# Antibody Fv design against a cupredoxin family copper-binding protein from Alphaproteobacteria

Target (residues unprefixed below): MAGADATAKIDNFTFEPATLTVKTGTTVTWINEDDIPHTVVATNKAFRSKALDTDDKFSFTFTTPGSYEYFCSLHPHMKATVVVQ

Starting Fv (heavy chain H: and light chain L:, each numbered sequentially): VH: EVQLQESGPSLVKPSQTLSLTCSVTGDSITLNAYSWIRKFPGNKLEYMGYIVGDKPAKYHPSLKSRISITRDTSKNQHYLQLSSVTTEDTATYYCANLTLDYWGEGTLVTVSA VL: DIVLTQSPATLSVTPGDSVSLSCRASQSVSNFLHWYQQKSHESPRLLIKYASESVSGIPSRFSGSGSGTDFTLSINSVETEDFGMYFCQQALTKFTTFGGGTKLEIK

Co-folded model of the target and the binder:
């Protein structure tokens, strides 16, 4: 999936961007830039990362259009959405 | 439900290594993060360090030269070792998840000649 | 490390009294401040998370307030089961720290 890759980051207890819009087939990579471990977990269970310490990464390829709310299971107030078109 | 249980010797002599086990049920230790905490006589709590998944553990700087946290994924356990103990290491030792929602029962370790 | 200072060190009350316990941080921790209860021979029990959020299974007489550096745990109408130690914890930094505790004891 050339060029279709997107990056999200985790920093200061926040997922950035809060809403990320991508095309079907995009691979999104999350990078934890925070000094605290975090996770990336879909509320609909479509994906679940391991605990990610500083500079750890998690990737998921979105093959089905839809809206994917996700959160950090260690800090459940941390929420964001990937919109797949 | 996640459960944590500490085990190990309750009495350790000065200069020896304190060794404790945390057994985890209801969660995979490779997917999450776990902490060790101790409570001294007088009710002072000290965070000792944590281990994340399959990554090397992280240690509070005050203990860095003496502490080791390791794991055995086949047993779903993680371990605390504290070397060169003195009577000042007498404390109740707890394992917990990283965010301290779930604590083990704690185990008192006395360091005495 | 962020230092958390709890006051008073000991609070002697009669069941039915309402009390407030203080936790002051040496620098701002925003709302990353949690409260724990620890009774004799038990492990710590989470009471309040993120300064003021309730925790499932915790009686509603426990509440928290504050932000930044000054935080309060309130217990409305103390019950006999509430006697024990209370700790605050900041969860903003990599190696979390705890206050020195407040002992709630029967007068």
């Amino acid at each position: 999936m050339a060029g279709a890759d997107a990056t999200a980051k985790i920093d200061n207890f926040t997922f950035e961007p809060a809403t990320l819009t991508v095309k079907t087939g995009t691979t999104v990579t999350w990078i934890n830039e925070d000094d605290i471990p975090h996770t990336v977990v879909a509320t609909n269970k479509a994906f679940r990362s391991k605990a990610l310490d500083t500079d750890d990464k998690f990737s998921f390829t979105f093959t089905t259009p839809g809206s994917y709310e996700y959160f950090c299971s260690l800090h459940p107030h941390m929420k964001a959405t990937v919109v797949v078109q | 439900e996640v459960q944590l249980q500490e085990s190990g010797p309750s009495l350790v002599k000065p200069s020896q290594t304190l060794s404790l086990t945390c057994s985890v049920t209801g969660d995979s230790i490779t997917l999450n993060a776990y902490s060790w905490i101790r409570k001294f006589p007088g009710n002072k709590l000290e965070y000792m360090g944590y281990i994340v998944g399959d990554k090397p553990a992280k240690y509070h700087p005050s203990l860095k030269s003496r502490i080791s946290i390791t794991r055995d994924t086949s047993k779903n356990q993680h371990y605390l070792q504290l070397s060169s103990v003195t009577t000042e290491d007498t404390a109740t030792y707890y394992c917990a998840n990283l965010t301290l929602d779930y604590w083990g029962e704690g185990t008192l370790v006395t360091v005495s000649a | 490390d962020i230092v958390l200072t709890q006051s008073p060190a000991t609070l002697s009350v009669t069941p039915g009294d309402s009390v407030s316990l203080s936790c002051r941080a040496s620098q701002s921790v925003s709302n990353f401040l949690h409260w724990y209860q620890q009774k004799s021979h038990e492990s710590p029990r989470l009471l309040i998370k993120y300064a003021s959020e309730s925790v499932s299974g915790i009686p509603s007489r426990f509440s928290g307030s504050g932000s930044g550096t000054d935080f309060t745990l309130s217990i409305n109408s103390v019950e006999t089961e509430d006697f024990g130690m209370y700790f605050c914890q900041q969860a903003l930094t990599k190696f979390t720290t705890f206050g020195g505790g407040t002992k709630l004891e029967i007068k």

All structures and binding effects described here were computed rather than measured.

## Trial 1

H:Thr99Val with L:Lys94Gln gave higher predicted affinity and became the running best. In CDR-H3, H:Val99 lay against the target's Leu74 as threonine had, and trading a hydroxyl for a methyl plausibly suited that nonpolar neighbour. In CDR-L3, lysine had rested on Asp35, whereas glutamine only grazed Asp35 and Ile36.

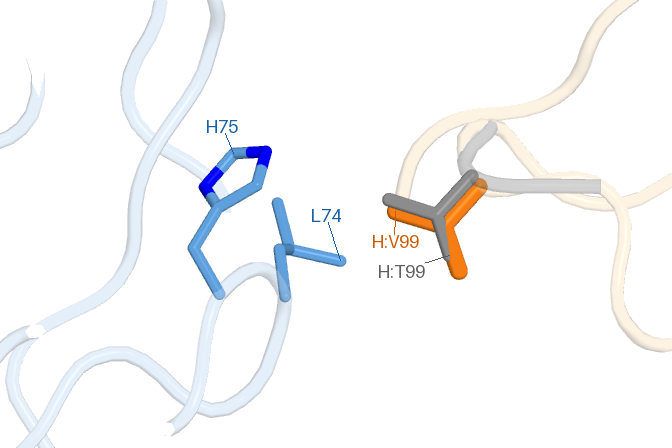
H:Thr99Val beside Leu74 and His75, with the old side chain gray, the new one orange and target residues blue. The close-ups each come from a single predicted structure, whose polar contacts are dashed; the discussion ignores those that don't recur across predictions.

## Trial 2

Predicted affinity was much lower with L:Ala91Val and L:Gln94Tyr. The original CDR-L3 residues had made only light contact, L:Ala91 with Phe13 and L:Gln94 with Asp35 and Ile36. Both replacements were larger and may have crowded the loop, but the variant had no reliable pose in which to check this.

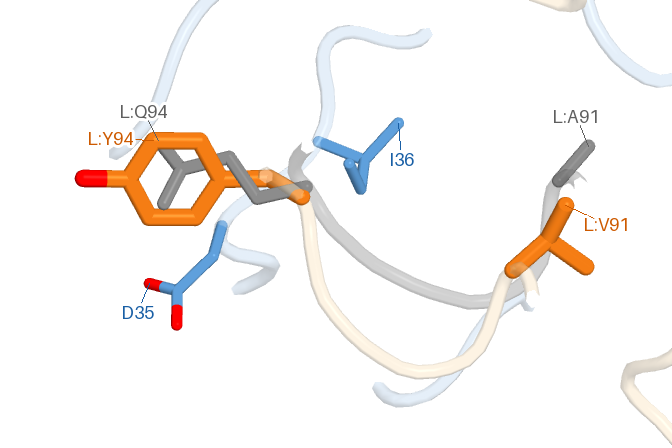
L:Gln94Tyr and L:Ala91Val with Asp35 and Ile36.

## Trial 3

Combining H:Tyr50Lys and H:Lys55His in CDR-H2 left predicted affinity far lower. Tyrosine had packed against Pro37 and Asp53 and hydrogen-bonded to the latter; lysine merely brushed these residues and Asp35. H:His55 touched Asp53 and Asp56, but offered Asp56 a hydrogen bond in place of a salt bridge. Either the looser packing or the lost charge pair could have contributed.

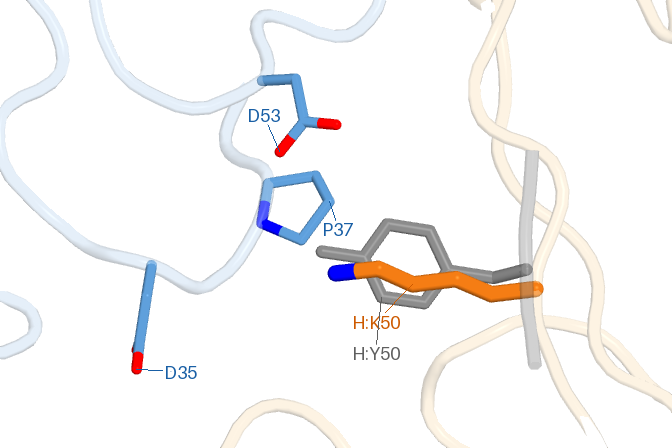
H:Tyr50Lys near Asp35, Pro37 and Asp53.

## Trial 4

L:Phe32Leu and L:Thr93Asp also produced a much lower predicted affinity. In CDR-L1, leucine still met Phe13, though without an aromatic ring. L:Asp93, like the threonine before it, scarcely reached Ile36, but it brought negative charge toward an acidic target loop. Elsewhere, H:Lys55 stopped packing against Asp56. The loss could not be assigned to either substitution alone.

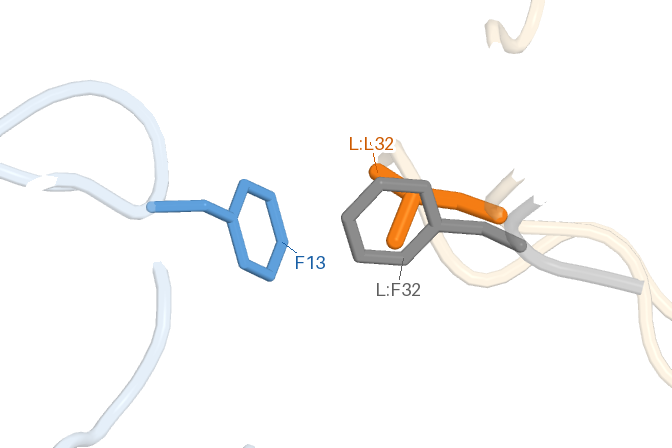
L:Phe32Leu next to Phe13.

## Trial 5

With H:Asp54Tyr and L:Gln94Asn, predicted affinity fell far below that of the running best. H:Asp54 in CDR-H2 had formed a salt bridge with Lys50, which tyrosine could not reproduce, and L:Gln94 had lightly touched Asp35 and Ile36. No dependable pose emerged, so the cause stayed uncertain.

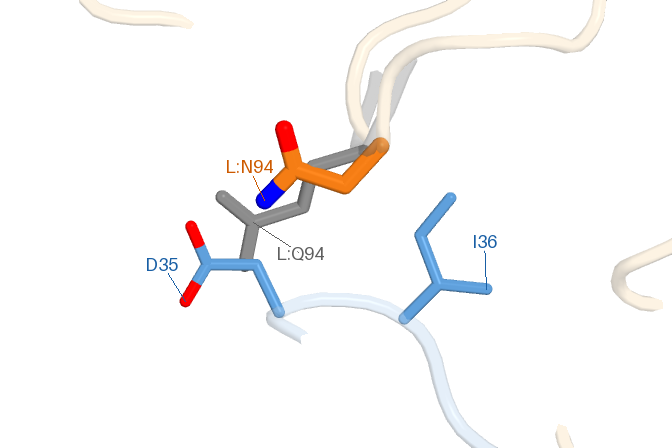
L:Gln94Asn with Asp35 and Ile36.

## Trial 6

H:Thr30Ala and H:Lys55Arg led to higher predicted affinity, and both were carried into the running best. In CDR-H1, alanine skimmed Lys50 just as threonine had. H:Arg55 preserved the packing and salt bridge with Asp56, on a target strand, while H:Tyr50 ceased to pack against Asp53. Arginine's guanidinium group pairs well with carboxylates, but the contacts themselves showed no clear reason for the gain.

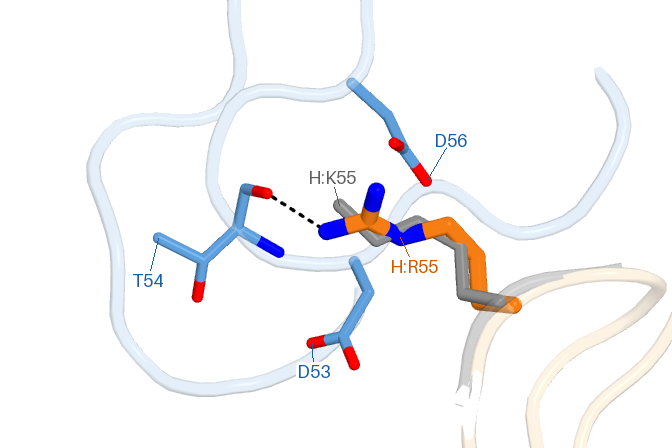
H:Lys55Arg beside Asp53, Thr54 and Asp56.

## Trial 7

Predicted affinity came out much lower for H:Ala33Tyr with L:Phe32Met. Alanine in CDR-H1 had hardly touched Ala51, whereas tyrosine pressed against both Ala51 and Leu74. Methionine maintained contact with Phe13, and L:Glu53 gained packing on His77. However, the backbone hydrogen bond between H:Leu31 and Ala51 disappeared, as did the salt bridge between H:Asp54 and Lys50. The bulky tyrosine may have pushed the heavy chain away from that target loop.

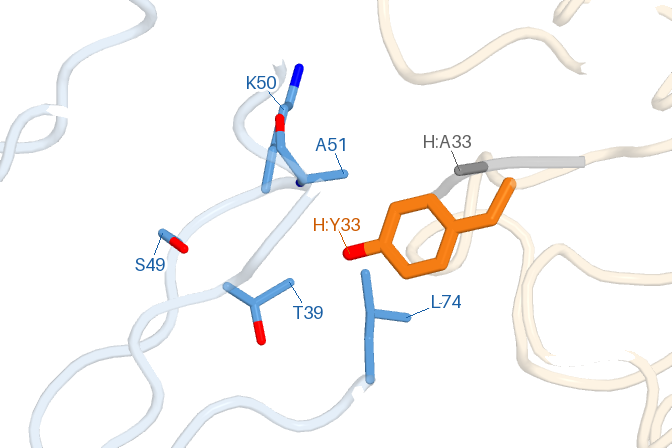
H:Ala33Tyr among Thr39, Lys50, Ala51 and Leu74.

## Trial 8

The pair H:Leu31Arg and H:Val52Phe made predicted affinity far lower. H:Leu31 had rested on Lys50 and bonded to Ala51 backbone to backbone, while H:Val52 had nestled against Pro37, Ala51 and Asp53. Arginine could have repelled Lys50, and phenylalanine could have overfilled valine's site, but the complex was too uncertain to show either effect.

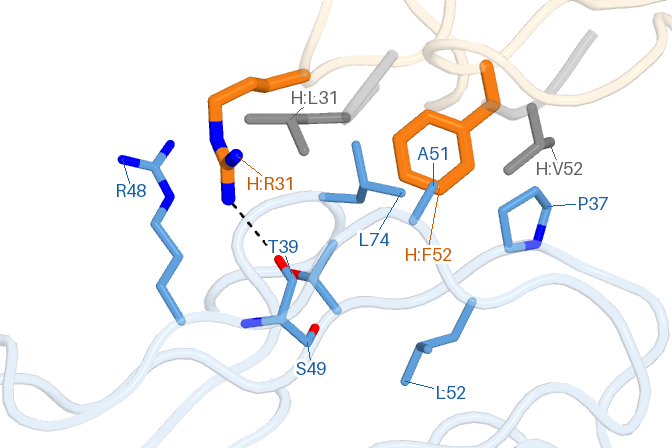
H:Val52Phe and H:Leu31Arg near Pro37, Arg48, Ala51 and Leu74.

## Trial 9

After H:Tyr50Asp and L:Phe32Tyr, predicted affinity was much lower. H:Asp50 held no stable target contact, giving up tyrosine's packing on Pro37 and its hydrogen bond to Asp53. L:Tyr32 stayed against Phe13, and H:Arg55 picked up contact with Asp53. Placing a carboxylate near the target's own aspartates seemed the likelier problem.

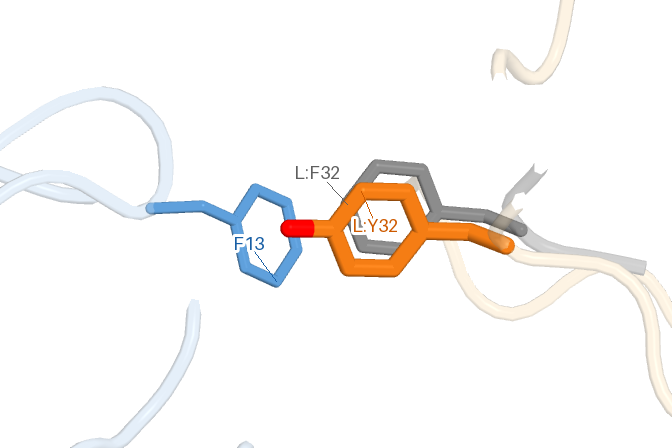
L:Phe32Tyr next to Phe13.

## Trial 10

H:Asp54Ile with H:Leu98Ile left predicted affinity about unchanged, and neither was kept. H:Ile54 lost the salt bridge to Lys50 and found no lasting replacement contact. In CDR-H3, isoleucine packed against Leu74 where leucine had met Pro37, and H:Tyr50 lost its hydrogen bond to Asp53. Unless the new packing compensated, both polar interactions were dispensable, so the missing salt bridge alone probably did not explain trial 5.

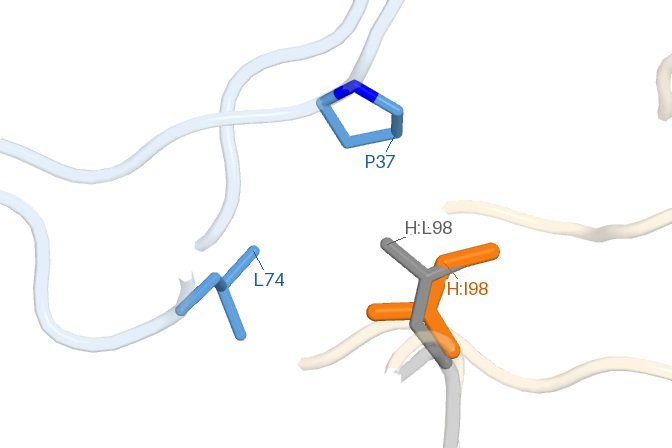
H:Leu98Ile with Pro37 and Leu74.

## Trial 11

Predicted affinity was higher with H:Tyr50Gln and H:Gly53Ala, which made this variant the running best. Glutamine only grazed Pro37 and gave up the hydrogen bond to Asp53. H:Ala53 lightly touched Lys50 and Ala51, where glycine had made no consistent contact, and H:Arg55 gained packing on Asp53.

Alanine may have steadied CDR-H2, although neither substitution was tested alone. The tyrosine was evidently replaceable, so the losses with lysine and aspartate at H:50 may have reflected their charge or the accompanying substitutions.

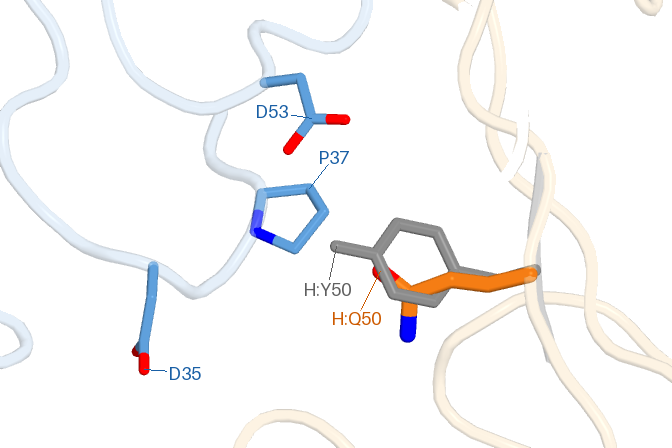
H:Tyr50Gln near Asp35, Pro37 and Asp53.

## Trial 12

A much lower predicted affinity followed H:Val52Ala and H:Arg55Ala. Valine had contacted Pro37, Ala51 and Asp53, and arginine had lain along Asp53 and Asp56, forming a salt bridge with the latter. The variant yielded no trustworthy pose. Shortening both side chains presumably removed too much of the CDR-H2 binding surface.

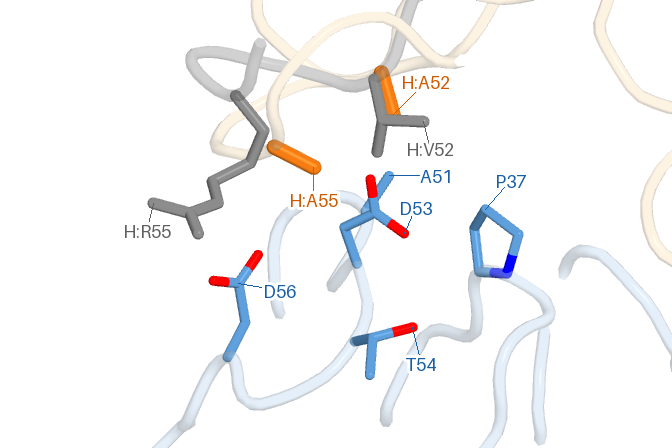
H:Val52Ala and H:Arg55Ala, laid onto the earlier design's pose, with Pro37, Ala51, Asp53 and Asp56.

## Trial 13

H:Val99Thr together with L:Gln94Gly gave lower predicted affinity. Threonine still met Leu74. Glutamine, which by now packed against Asp35, gave way to a glycine that hydrogen-bonded to it through the backbone, and H:Ala53 settled onto Lys50. The result agreed with trial 1 in suggesting that Leu74 preferred valine to threonine, but L:94 changed on both occasions.

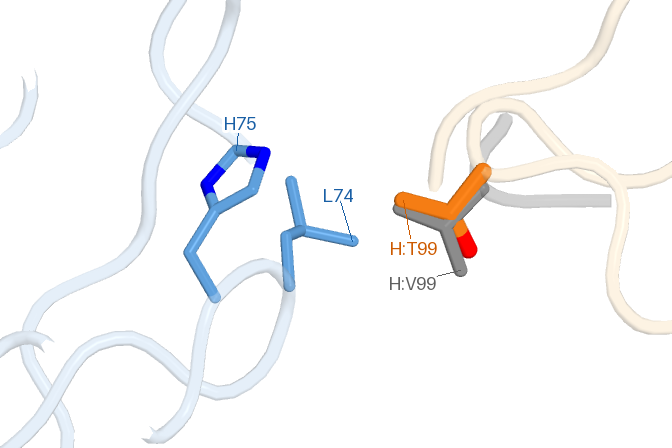
H:Val99Thr beside Leu74 and His75.

## Trial 14

Predicted affinity stayed about level with L:Phe32Tyr and L:Tyr50Leu, so the running best stood. L:Tyr32 retained the Phe13 contact and added packing and a hydrogen bond with His77. In CDR-L2, leucine took over tyrosine's contact with His77, while L:Glu53 lost its hydrogen bond to that residue. These changes may have cancelled out. The tolerance of L:Tyr32 here also pointed to H:Tyr50Asp as the main liability in trial 9.

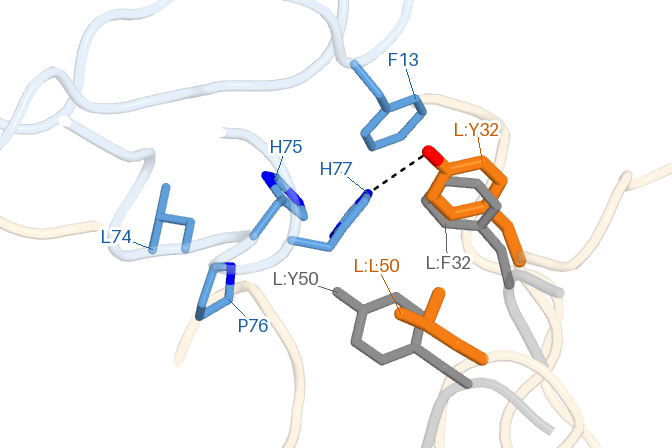
L:Phe32Tyr and L:Tyr50Leu around Phe13, His75, Pro76 and His77.

## Trial 15

For H:Val99Ile with L:Tyr50Ser, predicted affinity was lower. Isoleucine remained against Leu74, but serine no longer held the contact with His77 that tyrosine, and leucine in trial 14, had made. Serine was probably too short, although a poorer fit of isoleucine could not be excluded.

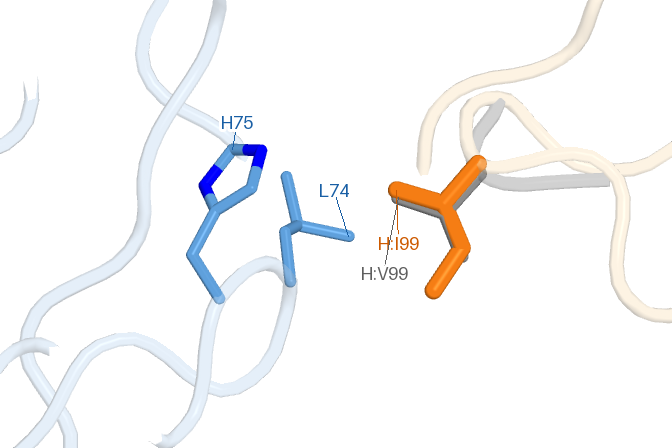
H:Val99Ile beside Leu74 and His75.

## Trial 16

H:Leu31Ile and L:Gln94Lys made little difference to predicted affinity and were not retained. Isoleucine preserved both the Lys50 packing and the backbone bond to Ala51. Where glutamine had rested on Asp35, lysine hydrogen-bonded to its backbone and formed a salt bridge with Asp53. H:Ala53 gained packing on Lys50, but H:Arg55 lost its contact with Asp53, which may have offset the gains. The neutral result hinted that H:Val99 had mattered more than L:Gln94 in trial 1.

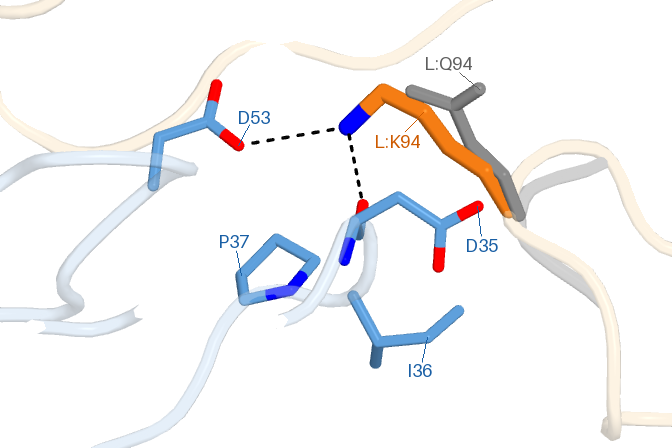
L:Gln94Lys with Asp35, Ile36, Pro37 and Asp53.

## Final design

The best design came from trial 11 and carried H:Thr30Ala, H:Tyr50Gln, H:Gly53Ala, H:Lys55Arg, H:Thr99Val and L:Lys94Gln. Its predicted affinity was far higher than that of the starting Fv, and its interface was modelled with confidence.

Final sequence: VH: EVQLQESGPSLVKPSQTLSLTCSVTGDSIALNAYSWIRKFPGNKLEYMGQIVADRPAKYHPSLKSRISITRDTSKNQHYLQLSSVTTEDTATYYCANLVLDYWGEGTLVTVSA VL: DIVLTQSPATLSVTPGDSVSLSCRASQSVSNFLHWYQQKSHESPRLLIKYASESVSGIPSRFSGSGSGTDFTLSINSVETEDFGMYFCQQALTQFTTFGGGTKLEIK

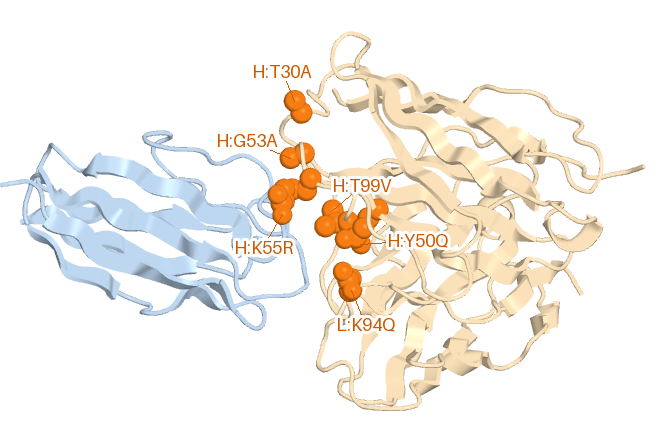
The whole final complex, with the target pale blue, the binder pale orange and side chains that differ from the start as orange spheres.

## What the predictions favored

At the target's acidic patch, the predictions favored positive partners: H:Arg55 for Asp56 and H:Lys58, which was never varied, for Asp53. Nonpolar side chains of moderate size carried the neighbouring surface, with H:Val52 against Pro37 and Ala51, H:Leu98 against Pro37 and H:Val99 against Leu74. Leucine or isoleucine at H:31 covered Lys50 while its backbone bonded to Ala51. The salt bridge from H:Asp54 to Lys50 appeared less essential, and neutral H:Gln50 worked well alongside H:Ala53.

On the light chain, the preference was for an aromatic residue at L:32 facing Phe13, which L:Leu92 also contacted. His77 was best served by tyrosine or leucine at L:50 and a hydrogen bond from L:Glu53 or L:Tyr32. Glutamine or lysine at L:94 suited Asp35.

The predictions argued against charge at H:50, aspartate at L:93, arginine at H:31, bulky rings at H:33 or H:52, enlarging L:91 and L:94 together, and trimming H:52 and H:55 or L:50. Because substitutions were always tested in pairs, each single-position preference remained an inference.